# Shaping a nanobody against a bacterial toxin

Target, a bacterial toxin: MYEFRWNSEKNEWLKQNRRVSFEQIVKAVQNDDVLADVENPNQEKYPHQYMLIVKISDYVYCVPYVKDGSTHFFKTIFPSRKMTKFYLGS

Starting binder, a nanobody: EVQLVESGGGLVQPGGSLTLSCAASGSTSSIKVMAWYRQAPGKKRELVAGISRTGFLLYMDSVKGRFTISRDNAKNSVYLQMNSLRAEDTAVYYCAALLYVNGKYTTYWGQGTLVTVSS

Residues are numbered sequentially along each chain, not by an antibody scheme.

The site has two main parts. On a target helix, Phe86 is surrounded by binder Val33 from CDR1 and Ser52, Phe56 and Leu58 from CDR2. Along the target's strands and an adjoining loop, CDR3 meets Asp32, Leu35 and Lys55, while the binder's framework reaches target Glu39 and Tyr50.

All structures and effects on binding here are computed, so they are plausible estimates rather than measurements. Each round makes a few swaps in the parent, the best design so far.

## CDR2 and the target helix

Round 1. Would G50Y/S52T/G103N be a gain or a loss for binding?

Result: A large predicted loss, so the parent stays. Binder Gly50 grazes target Phe86, Ser52 rests against it, and Gly103 has no steady partner. The variant cannot be placed reliably. A tyrosine replacing glycine may crowd Phe86, though the swaps are not tested separately.

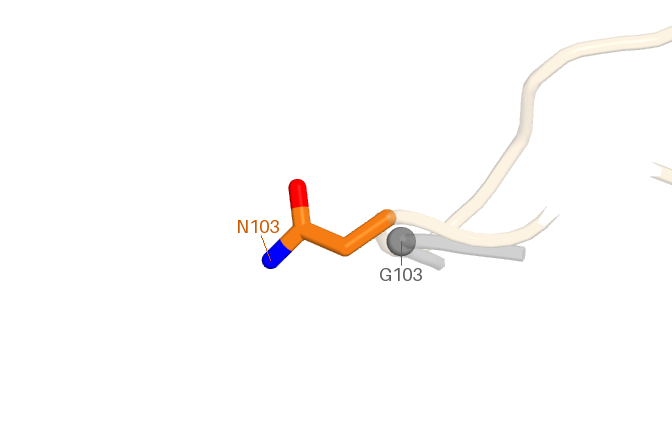
G103N on the parent's pose, with the old residue gray and the new orange; target residues, otherwise blue, are too distant to draw. Dashes in these pictures mark polar contacts in a single prediction; only those that persist from model to model count as bonds in the text.

Round 2. How does S52Q/T54Y/L58V alter the interaction?

Result: The predicted interaction is greatly diminished, and the parent stands. Binder Ser52 touches target Phe86, binder Thr54 meets target Ser90, and binder Leu58 spans target Lys82, Met83 and Phe86. No dependable pose emerges. Enlarging two side chains while shortening the third plausibly spoils the fit along the helix.

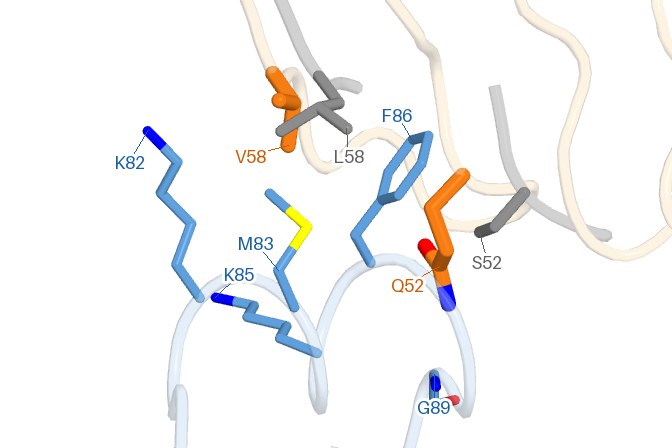
L58V and S52Q beside target Lys82, Met83 and Phe86.

Round 3. Does V33A/T54I retain, exceed or fall short of the parent's binding?

Result: It is predicted to fall far short and is dropped. Binder Val33 lies against target Phe86 and Tyr87. Alanine would cover less of those rings, while isoleucine removes a hydroxyl near target Ser90. With the variant's placement uncertain, either could matter.

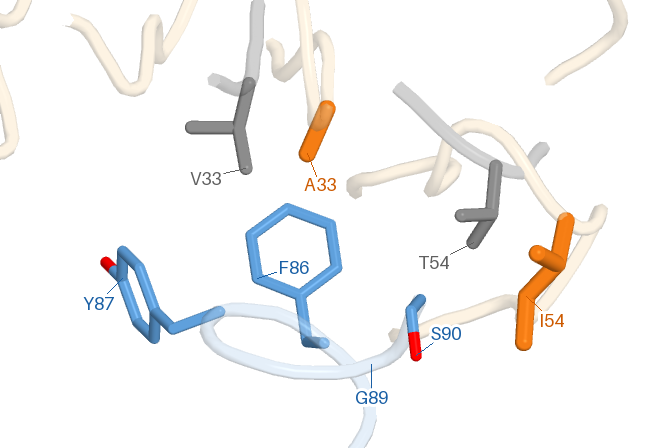
V33A and T54I with target Phe86, Tyr87 and Ser90.

Round 4. In your view, is V33M/S52M/L58M a gain or a loss?

Result: Seemingly a heavy loss in the prediction, so the parent remains. All three original binder residues touch target Phe86. Methionine is hydrophobic, but three long, flexible chains may overfill the space around that ring, and no convincing complex results.

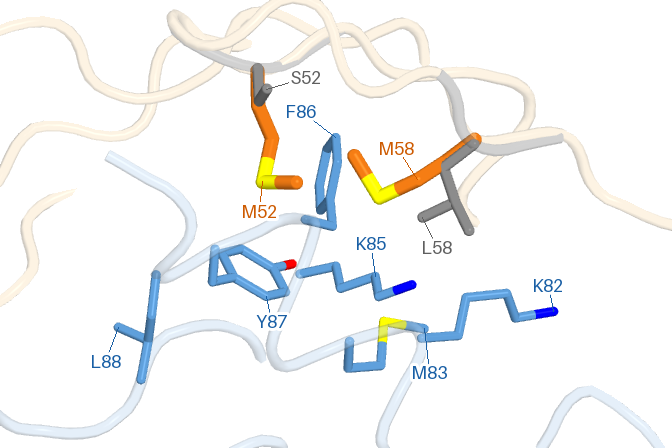
L58M and S52M on the parent's pose, near target Lys82, Met83 and Phe86.

## CDR3 and the rim of the helix patch

Round 5. Would K104Y/Y105W help or hurt binding?

Result: It is expected to hurt badly and is discarded. Binder Lys104 forms a salt bridge with target Asp32, and binder Tyr105 lies on target Leu35 and Lys55. The variant has no reliable pose, perhaps because the charge pair is gone or tryptophan is too broad.

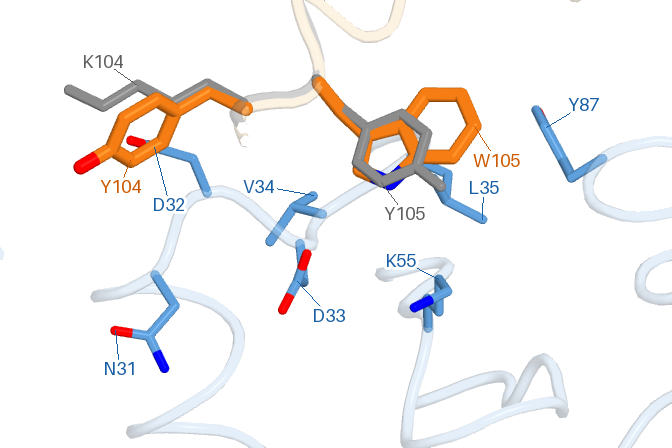
K104Y and Y105W on the parent's pose, with target Asp32, Leu35 and Lys55.

Round 6. What does F56E/L98V do to the interaction?

Result: The modelled interaction is diminished, and the parent stays. Binder Phe56 covers target Lys82, Lys85 and Phe86, while binder Leu98 reaches target Leu35 and Tyr87. Glutamate might seem suited to the lysines, but the pose becomes uncertain. Lost hydrophobic surface probably outweighs any charge attraction.

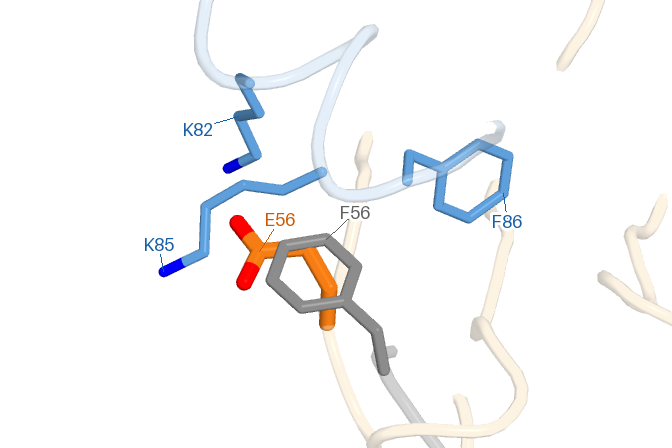
F56E beside target Lys82, Lys85 and Phe86.

Round 7. Does L58F/Y105W match, beat or trail the parent?

Result: It trails far behind in predicted binding and is set aside. Binder Leu58, on the target helix, and Tyr105, on the strands, both grow, and no trustworthy pose remains. Y105W has now appeared in two steep losses, which casts suspicion on it without isolating it.

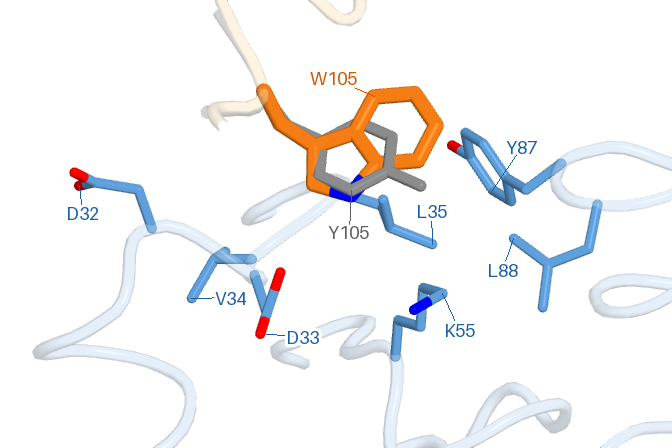
Y105W on the parent's pose, near target Leu35 and Lys55.

Round 8. Would you call T54S/F56L/K104H a gain or a loss?

Result: A predicted loss, leaving the parent in place. Binder Ser54 only grazes target Ser90. Binder Leu56 keeps target Lys85 and Phe86 but loses Lys82. Binder His104 gives up the salt bridge and merely brushes target Asn31 and Asp32. These thinner contacts probably add up.

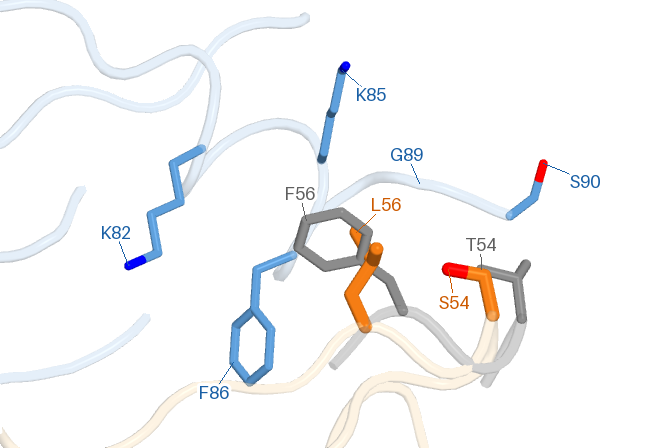
F56L and T54S with target Lys82, Lys85, Phe86 and Ser90.

Round 9. Would G50Y/F56G/L98Y be a gain or a loss?

Result: A large computed loss, and the swaps are dropped. Glycine strips binder position 56 of the ring that covers the helix, while tyrosines add bulk near target Phe86 and Tyr87. The pose is unresolved, but a gap in one place and crowding in others could explain the outcome.

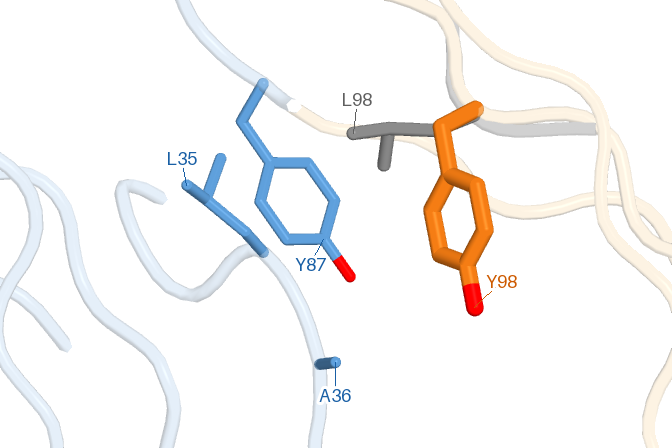
L98Y on the parent's pose, with target Leu35, Ala36 and Tyr87.

## Around target Phe86

Round 10. How does S52A/N102R alter the interaction?

Result: The predicted interaction is enhanced, and this becomes the parent. Binder Ala52 still rests on target Phe86, and shedding a hydroxyl may suit that nonpolar ring. Binder Arg102, like the asparagine before it, has no steady contact. Elsewhere, binder Tyr37, Lys43 and Lys44 gain contacts with target Val38, Glu39 and Asp37, respectively. Neither swap can take sole credit.

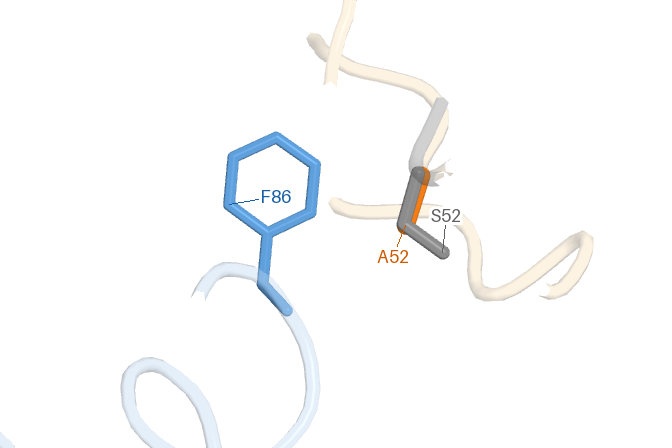
S52A beside target Phe86.

Round 11. Does A52F/Y59W retain, exceed or fall short of the parent's binding?

Result: It falls far short in the prediction and is not kept. Binder Ala52 already touches target Phe86, whereas binder Tyr59 only skims target Lys82. No reliable pose is found, and a phenyl ring may simply not fit where a methyl group does.

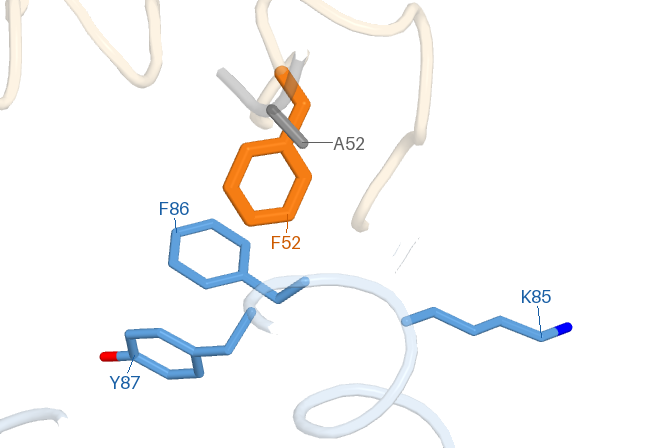
A52F with target Lys85, Phe86 and Tyr87.

Round 12. Do you expect a gain or a loss from G50Y/I51W/F56L?

Result: Seemingly a severe loss, as modelled, so the parent holds. Binder Gly50 and Ile51 lie at the fringe of target Phe86, and binder Phe56 presses against it. The variant's placement is uncertain. Large rings at 50 and 51 could crowd the helix or distort CDR2 itself.

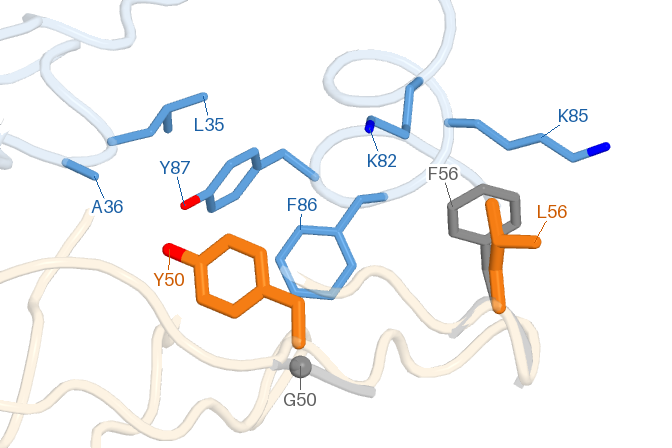
F56L and G50Y on the parent's pose, near target Lys82, Lys85 and Phe86.

Round 13. Would M34T/F56Y/Y100R help or hurt binding?

Result: It is predicted to help, and all three swaps enter the parent. Binder Tyr56 keeps a ring on target Lys85 and Phe86 but loses Lys82. Binder Thr34 grazes Phe86 as methionine does. Binder Arg100 replaces a residue with no steady contact and brings a like charge near target Lys55. These contacts do not explain the gain.

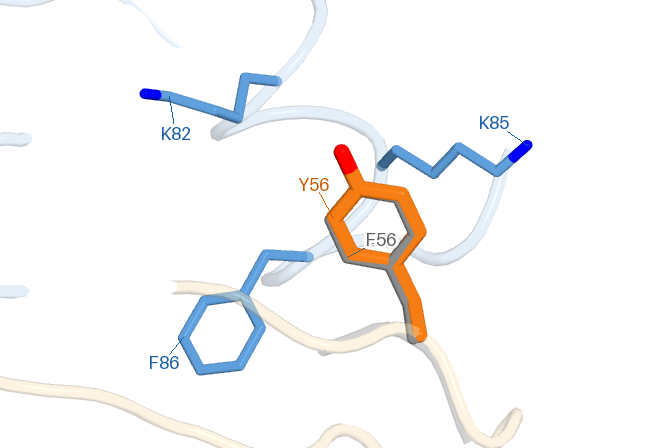
F56Y beside target Lys82, Lys85 and Phe86.

## The Asp32 loop, the strands and the helix

Round 14. How does T34Y/K104D/Y105H change the interaction?

Result: The computed interaction is sharply diminished, and the parent stays. Binder Lys104 lies against target Asp32, so aspartate there would probably be repelled. Histidine offers target Leu35 and Lys55 less surface than binder Tyr105, and T34Y adds bulk near the helix. No dependable pose is available to separate these effects.

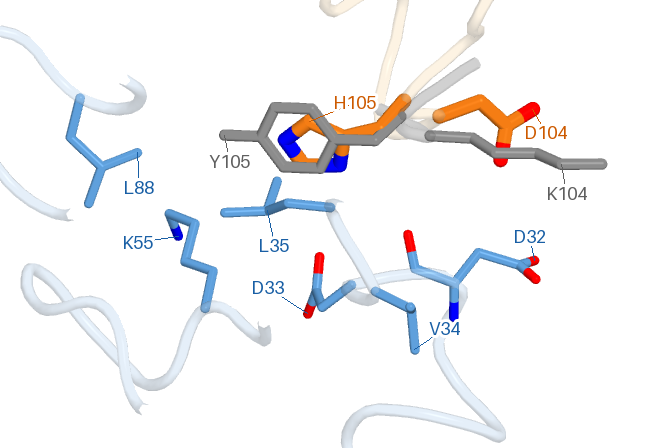
K104D and Y105H on the parent's pose, with target Asp32, Leu35 and Lys55.

Round 15. Does V33L/A52Y/K104N match, beat or trail the parent?

Result: It is predicted to trail by a wide margin and is discarded. Binder Val33 and Ala52 both grow where they already touch target Phe86, and binder position 104 loses its charge beside target Asp32. The pose is uncertain, with crowding again a likely contributor.

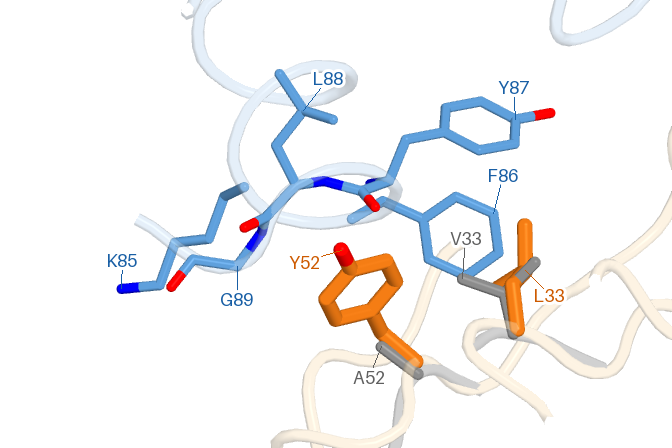
A52Y and V33L on the parent's pose, near target Phe86 and Tyr87.

Round 16. In your view, is A52L/L58Y a gain or a loss?

Result: A large predicted loss, so the parent remains. Binder Ala52 and Leu58 both contact target Phe86, and enlarging them leaves no convincing complex. Leucine is nonpolar like alanine, which suggests that hydrophobicity alone is not enough at 52, although the tyrosine may share the blame.

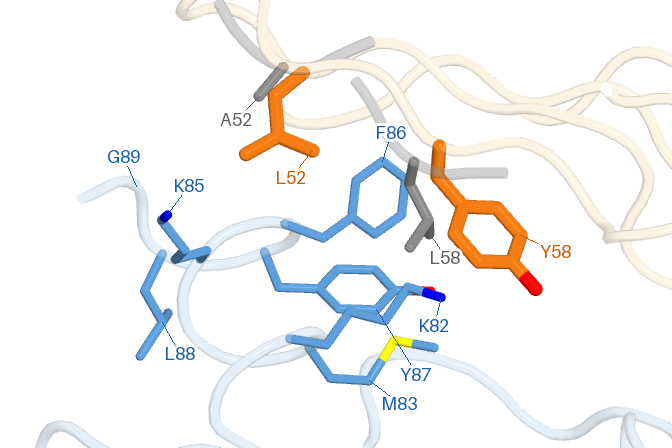
A52L and L58Y with target Lys82, Met83 and Phe86.

Round 17. Would T34W/K104H be a gain or a loss?

Result: A modelled loss, and neither swap is kept. Binder Trp34 still only skims target Phe86. Binder His104 stays against target Asp32, but histidine is mostly uncharged and presumably a poorer partner than lysine. The tryptophan could also strain the binder's core.

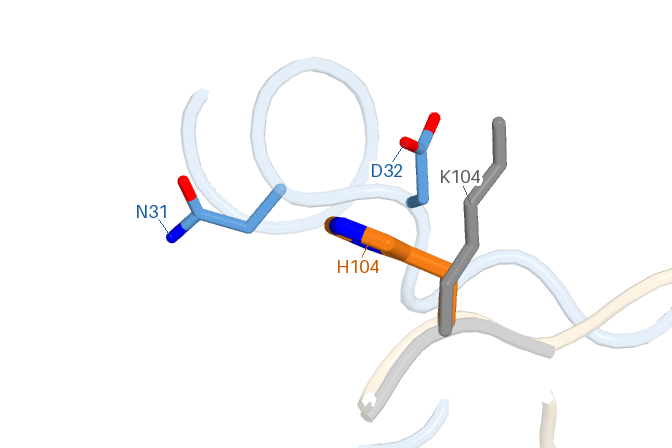
K104H beside target Asn31 and Asp32.

Round 18. What does Y56M/Y105E do to the interaction?

Result: The predicted interaction is greatly diminished, and the parent stands. Binder Met56 touches target Lys85 and Phe86 and regains Lys82. Binder Glu105 keeps target Leu35 but loses Lys55, despite their opposite charges. Binder Lys43 gains a salt bridge to target Glu39, and binder Lys44 a hydrogen bond to target Tyr65. These apparently cannot make up for removing two aromatic rings.

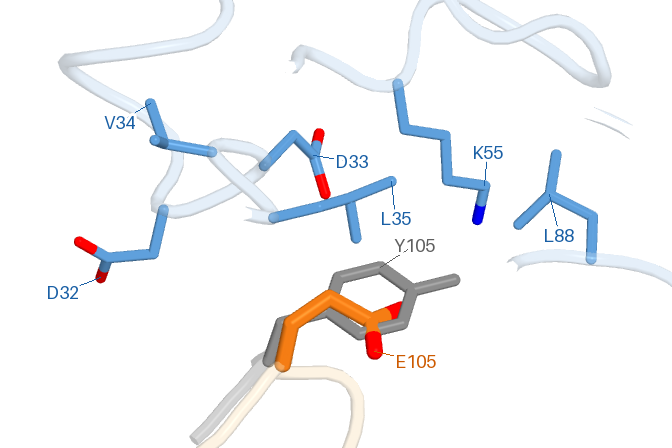
Y105E with target Asp32, Leu35 and Lys55.

Round 19. Does K32I/T107N retain, exceed or fall short of the parent's binding?

Result: It is predicted to exceed it, and both swaps are kept. Binder Thr107 only brushes target Leu35, whereas Asn107 hydrogen-bonds to that residue's backbone. Binder Ile32 lightly touches target Tyr87, where lysine has no steady contact. The longer reach of the amide is a plausible cause, though the swaps arrive together.

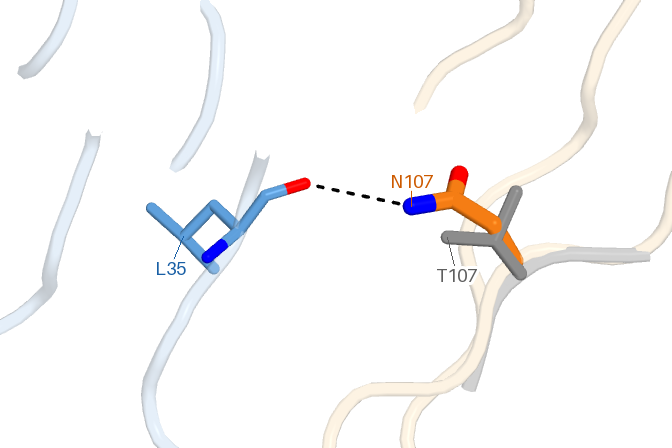
T107N beside target Leu35.

## The whole interface

The best design overall carries K32I/M34T/S52A/F56Y/Y100R/N102R/T107N. Its interface is modelled with confidence, and it is predicted to bind far better than the start.

Final sequence: EVQLVESGGGLVQPGGSLTLSCAASGSTSSIIVTAWYRQAPGKKRELVAGIARTGYLLYMDSVKGRFTISRDNAKNSVYLQMNSLRAEDTAVYYCAALLRVRGKYTNYWGQGTLVTVSS

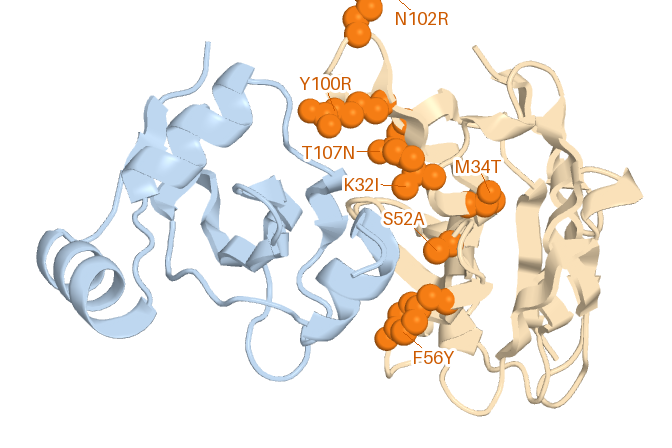
The final complex, with the target pale blue, the binder pale orange and side chains that differ from the start as orange spheres.

On the target helix, the predictions favor a close, largely nonpolar fit around Phe86: valine at binder position 33, a small residue such as alanine at 52, an aromatic ring at 56 and leucine at 58. Binder Leu98 covers target Tyr87, and binder Met60 meets target Pro41 and Met83.

Along the strands and loop, they favor binder Lys104 paired with target Asp32, binder Tyr105 across target Leu35 and Lys55, and binder Asn107 bonded to the Leu35 backbone. The binder's framework contributes too, with Tyr37, Lys43, Lys44 and Arg45 engaging target Asp37 to Glu39.

The predictions disfavor bulk at binder positions 50 and 52, removing the ring at 56, losing the positive charge at 104 and replacing Tyr105. Because every round combines swaps, these preferences are inferred from recurring patterns.